Engineer: The target is a DUF982 domain-containing protein from Rhizobiaceae, or possibly one domain of it, and the binder is a nanobody.

Target sequence: MSLNISDEFPAVRLLFGGAQRYKLVQTVADAAVVLVEDWPCDDGEEYINALVVCLSAYQHAVPARAAREALIRAADEVRIPHLSIVR

Starting binder: QVQLVESGGGVVQPGRSLRLSCAASGSIKRIVYIGWYRQAPGKQRELVASILSNGGDTNYADSVKGRFTISRDNSKNTMYLQMNSLKPEDTAVYYCYAERLRVLPGGEIEAEKYWGQGTQVTVSS

What is the site like?

Analyst: It is largely helical, with hydrophobic residues such as V36, L51, V52 and L55, the tyrosines Y47 and Y58, and acidic D42 and E45. Numbering runs sequentially along each chain, without an antibody scheme. Every structure and binding outcome here is computed, not measured.

Engineer: The starting binder is our first parent sequence. What happens to predicted affinity when K29H, S53A and L101G are introduced?

Analyst: It falls sharply, and no reliable pose emerges. In the parent, K29 lies against target D42, S53 grazes the site, and L101 covers target L51 and L55. Glycine removes that hydrophobic cover, a plausible cost, though the edits are not separated.

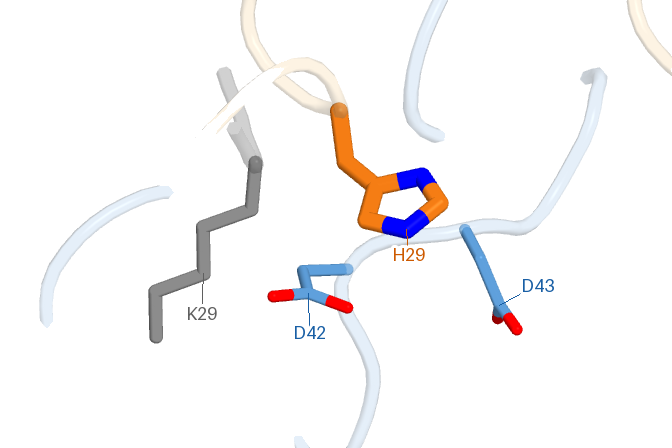
K29H near target D42 and D43, with the old side chain gray, the new one orange and target residues blue. In every panel, a dashed line is a polar contact in that particular model; a bond that most other predictions lack is treated as absent in the text.

Engineer: Would K29R with N54G be a step backward?

Analyst: Yes, predicted binding worsens. R29 still meets target D42, but G54 in CDR2 gives up asparagine's hydrogen bond to target N49 and its packing on V52. CDR3 contacts shift too, so the cause is uncertain.

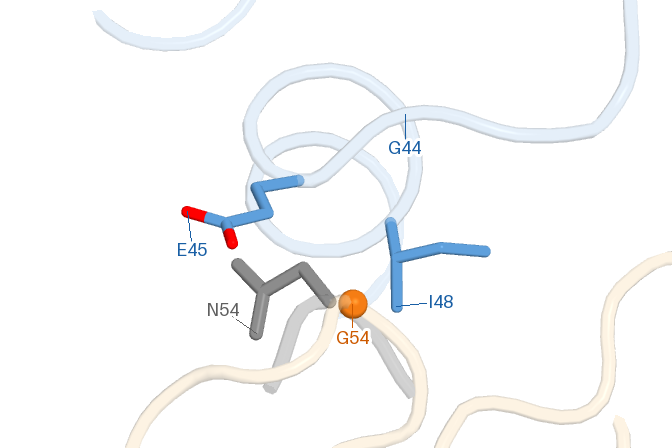
N54G near target G44, E45 and I48, with the old binder laid onto the new pose.

Engineer: Can you tell me whether R30F with N54M improves or worsens predicted binding?

Analyst: It worsens it greatly. F30 in CDR1 keeps target V36 and L51 and adds Y47, while M54 loses its hold on target N49 and V52. The contacts do not readily explain so large a drop.

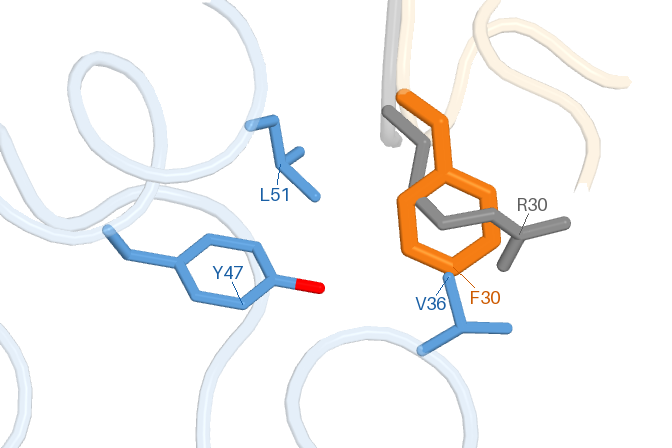
R30F beside target V36, Y47 and L51.

Engineer: Claim: the K29H, N54T, I109E variant and the parent sequence are predicted to bind about equally. True or false?

Analyst: False; the variant is predicted to bind far worse, with no dependable pose. The parent's I109 in CDR3 rests on target V28, A32 and Y58, where burying a charge would probably be costly. The other edits also replace residues touching the target.

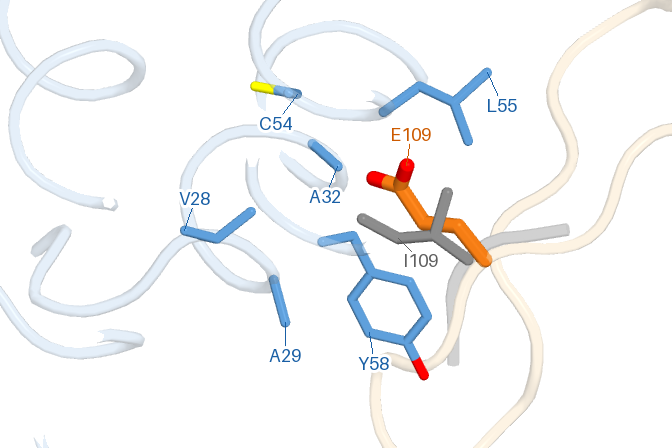
I109E near target V28, A32 and Y58, with the variant laid onto the earlier design's pose.

Engineer: What happens to affinity with R30H and E108H?

Analyst: Predicted affinity rises, and this becomes the parent sequence. H30 keeps arginine's packing on target V36 and L51 and adds a hydrogen bond to Y47. H108 hydrogen-bonds to target Y58, which glutamate only brushed. Histidine's polar ring can pair with a tyrosine hydroxyl, so either edit could be helping.

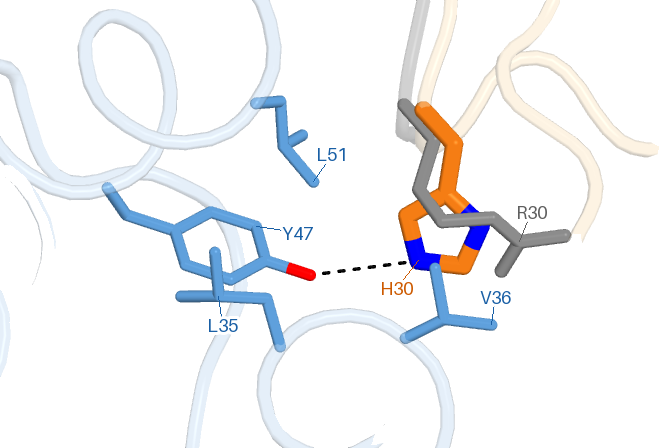
R30H beside target V36, Y47 and L51.

Engineer: Would L52I with S53K set the binder back?

Analyst: Yes, predicted binding weakens. The binder's L52 packs on target V52, whereas isoleucine, branching closer to the backbone, only skims it. K53 makes little contact, and neighboring N54 loses its hydrogen bond to target N49.

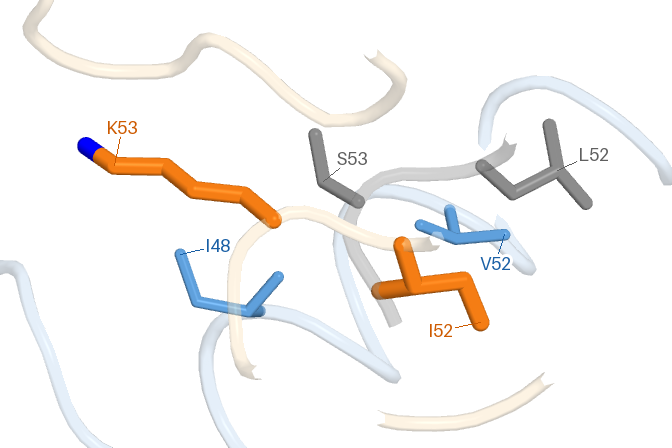
L52I and S53K near target I48 and V52.

Engineer: Does L101T with E110Q improve or worsen the prediction?

Analyst: It worsens it. Leucine spans target L51 and L55, but the smaller, more polar threonine reaches only L51, probably leaving hydrophobic surface uncovered. Position 110 stays marginal, and the binder's N54 again loses target N49.

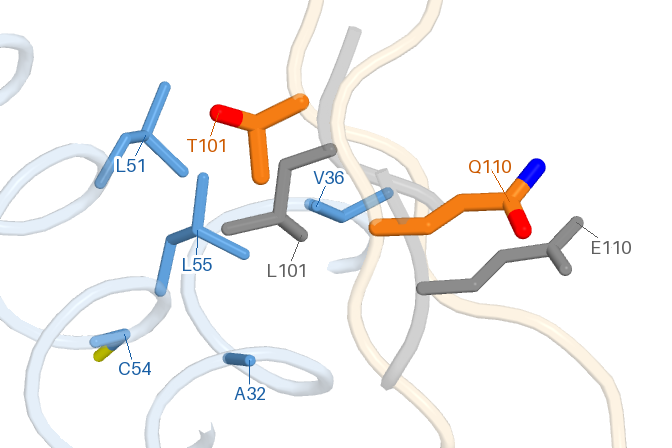
L101T and E110Q with target L51, C54 and L55.

Engineer: True or false: the V32H, N54K, E99D variant is predicted to match the parent sequence.

Analyst: False; it fares far worse, without a trustworthy pose. The binder's V32 sits on target L51 and V52, a greasy patch that may suit histidine poorly. N54K also replaces a hydrogen-bonding residue, while E99 has little contact to lose.

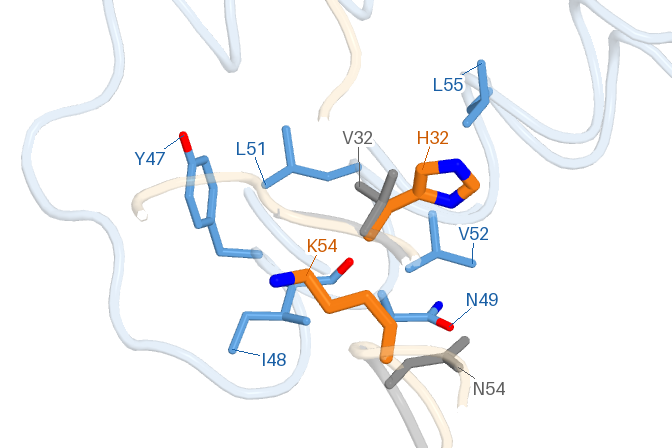
N54K and V32H near target N49, L51 and V52, with the variant laid onto the earlier design's pose.

Engineer: How does affinity respond to K29Q, V32Y and G107L?

Analyst: It is predicted to fall steeply. Y32 adds target L55 and L107 gains target A29, but uncharged Q29 loosens from target D42, and H30 loses target L51. The bulky tyrosine may be displacing its neighbors.

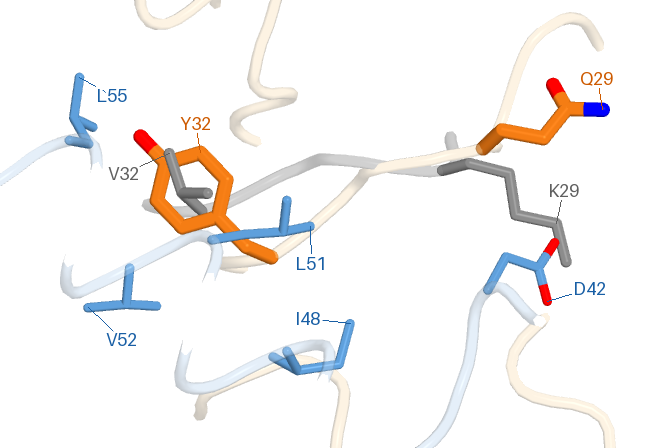
V32Y and K29Q with target D42, L51, V52 and L55.

Engineer: Would S53R, I109S and A111F be a step backward?

Analyst: Yes, a large one in the prediction, leaving no reliable pose. Serine removes most of the side chain that packs on target V28, A29, A32 and Y58. Phenylalanine may crowd target L55, where A111 rests, and arginine adds bulk near target I48.

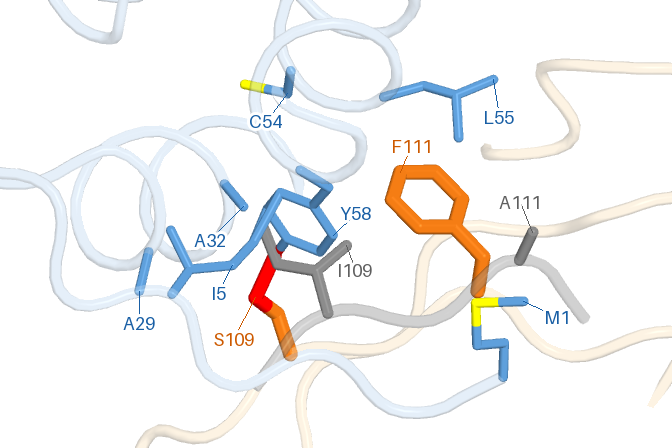
I109S and A111F near target A29, A32, L55 and Y58.

Engineer: Can you tell me whether S53T, H108P and A111D help or hurt?

Analyst: They hurt predicted binding badly, and the pose is uncertain. Proline cannot make H108's hydrogen bond to target Y58, and aspartate brings charge to where A111 meets target L55. Either could matter; S53 has only glancing contact.

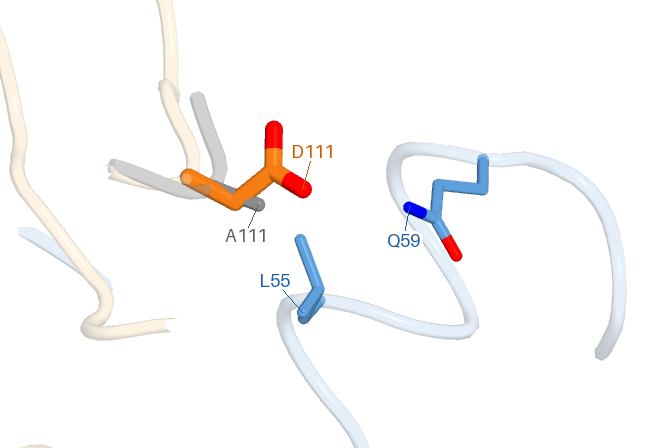
A111D near target L55 and Q59.

Engineer: Claim: the V32I, L101F, E110G variant and the parent sequence have similar predicted affinity. True or false?

Analyst: False; the variant is predicted to bind better and becomes the parent sequence. F101 retains target L51 and L55 and extends to A32, V36 and C54, suggesting that its ring fills the hydrophobic space between helices. I32 keeps target L51 and V52, and G110 stays marginal. The binder's N54 shifts its hydrogen bond from target N49 to the backbone of E45.

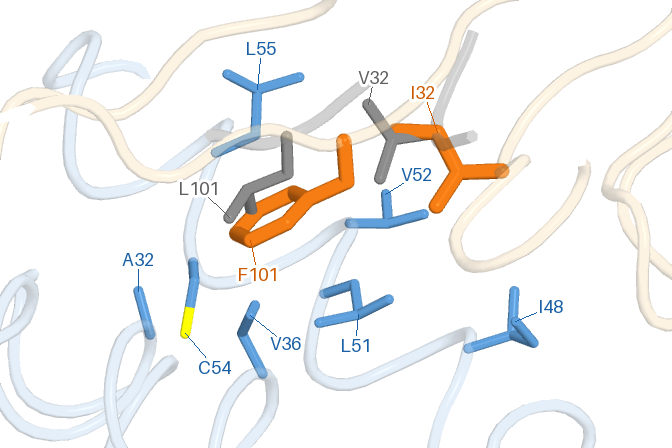
L101F and V32I among target A32, V36, L51, V52 and L55.

Engineer: What happens to predicted affinity with I31L, I32V and Y33T?

Analyst: It falls. L31 grazes target I48 as isoleucine does, V32 retains target L51 and V52, and T33 loses tyrosine's light touch on V52. Smaller side chains may fit less snugly, but the contacts explain little.

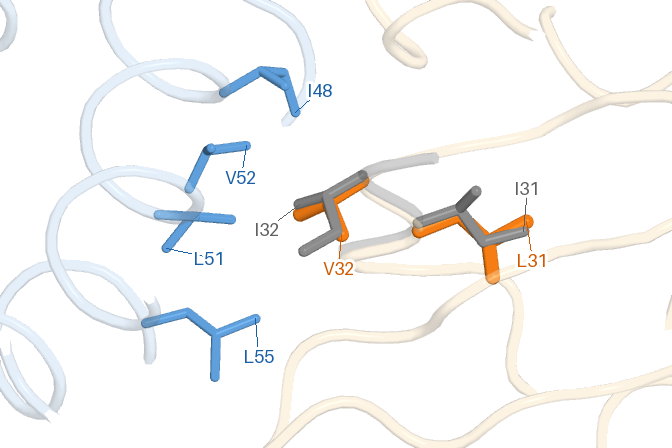
I32V and I31L near target I48, L51 and V52.

Engineer: Would I32P with G110Y be a step backward?

Analyst: Yes, predicted binding is much worse. P32 still packs on target L51 and V52 and adds L55, while Y110 only brushes target Y58. However, K29 loses target D42, and H30 loses packing on target Y47 and L51. Proline's constrained backbone may be distorting CDR1.

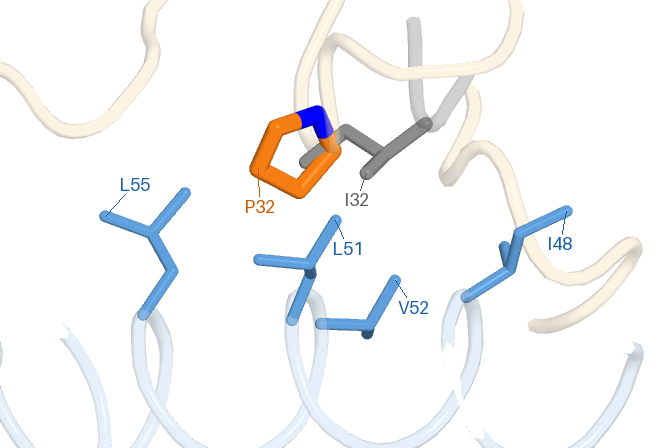
I32P beside target L51, V52 and L55.

Engineer: Do I31V, F101L and G110R improve or worsen predicted binding?

Analyst: They worsen it. L101 keeps only target L51 from phenylalanine's broad footprint, and H30 loses its own contact with L51. V31 and R110 remain peripheral, so the missing ring is the likeliest cause.

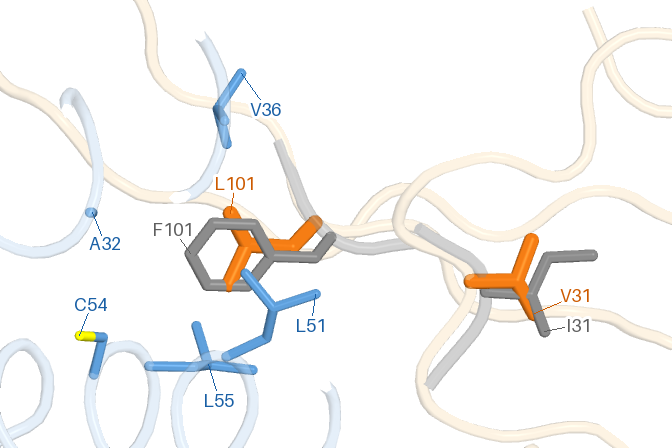
F101L and I31V with target A32, V36, L51 and L55.

Engineer: True or false: the I28L, N54A, V103L variant is predicted to bind about as well as the parent sequence.

Analyst: False; it is predicted to bind better, and it becomes the parent sequence. L103 in CDR3 reaches target V33 as well as valine's partners A32 and V36. A54 packs on target E45 and I48 without asparagine's hydrogen bond, so that bond seems dispensable. Position 28 has no steady contact either way. No edit can be credited alone.

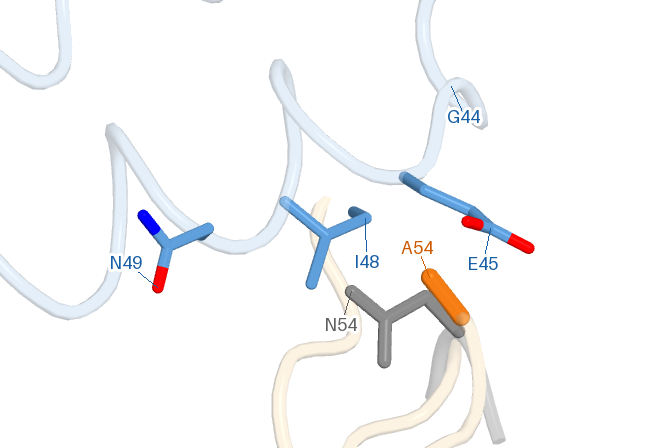
N54A beside target E45 and I48.

Engineer: What do F101I, H108N and G110L do to affinity?

Analyst: Predicted affinity drops sharply. I101 holds only target L55, giving up A32, V36, L51 and C54. N108 preserves the hydrogen bond and packing with target Y58, and L110 makes no lasting contact, which points toward position 101.

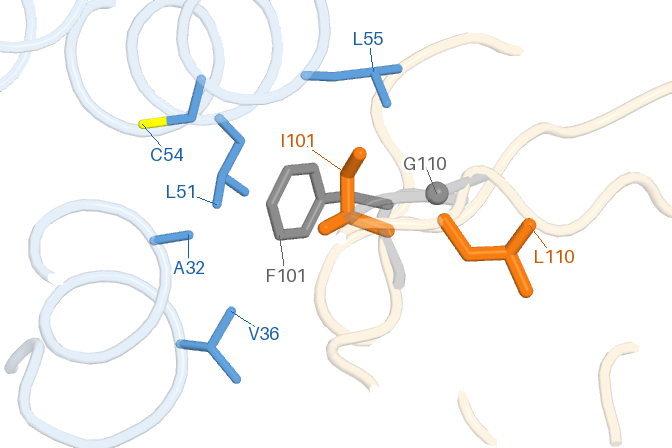
F101I and G110L with target A32, V36, L51 and L55.

Engineer: Would L103K with I109W be a step backward?

Analyst: Yes, predicted binding worsens greatly. K103 abandons target A32, V33 and V36, as one might expect of a charge facing nonpolar surface. W109 covers that patch and keeps target Y58, but gives up isoleucine's contacts with V28, C54 and L55.

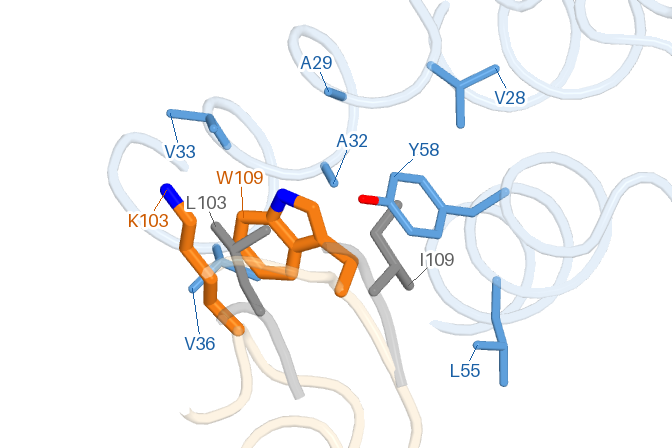
I109W and L103K near target A32, V33, V36 and Y58.

Engineer: Can you tell me whether E99D with F101L improves or worsens predicted binding?

Analyst: It worsens it. D99 loses only a faint contact with target L55, while L101 again retains just target L51. H30 and I32 also lose packing, on target Y47 and I48 respectively. The ring at 101 may help seat the wider interface.

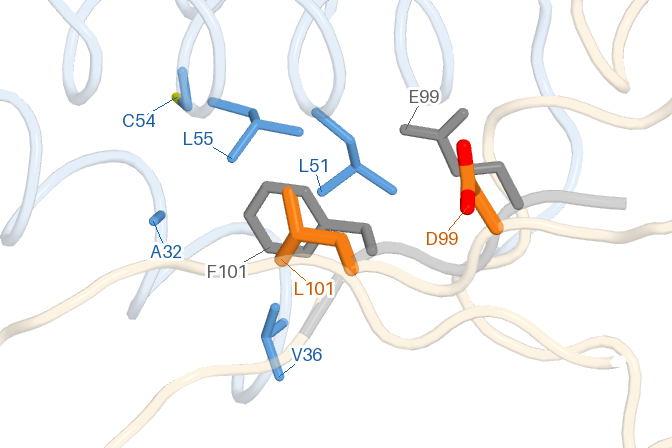
F101L and E99D with target A32, V36, L51 and L55.

Engineer: Which design comes out best overall?

Analyst: The one carrying I28L, R30H, V32I, N54A, L101F, V103L, E108H and E110G. It is predicted to bind far better than the start, with a confidently modelled interface.

Final binder: QVQLVESGGGVVQPGRSLRLSCAASGSLKHIIYIGWYRQAPGKQRELVASILSAGGDTNYADSVKGRFTISRDNSKNTMYLQMNSLKPEDTAVYYCYAERFRLLPGGHIGAEKYWGQGTQVTVSS

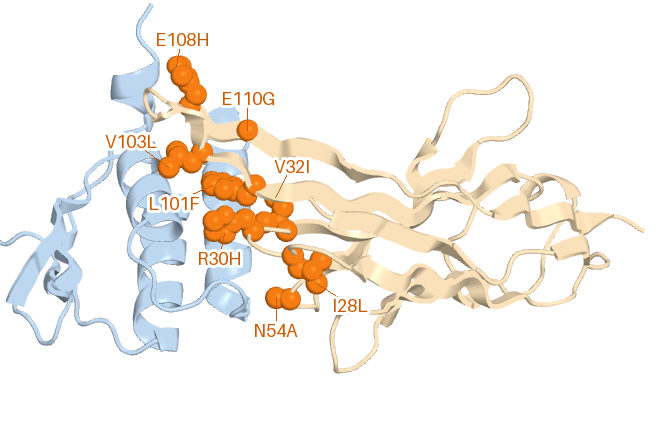
The final complex, with the target pale blue, the binder pale orange and side chains that differ from the start as orange spheres.

Engineer: What does this target want from a binder?

Analyst: The predictions favor well-fitted hydrophobic side chains on its helices. In CDR3, that means phenylalanine at 101 spanning target A32, V36, L51, C54 and L55, leucine at 103 on target A32, V33 and V36, and isoleucine at 109 between target V28 and Y58. In CDR1, isoleucine at 32 covers target I48, L51 and V52.

Around that core, they favor histidines at 30 and 108 hydrogen-bonding to target Y47 and Y58, lysine at 29 beside target D42, and alanine at 54 against target E45 and I48. They disfavor smaller side chains at 101, charge at 103, 109 or 111, serine or tryptophan at 109, and rings at 32. Because every trial combines edits, these preferences are inferences, best supported at 101.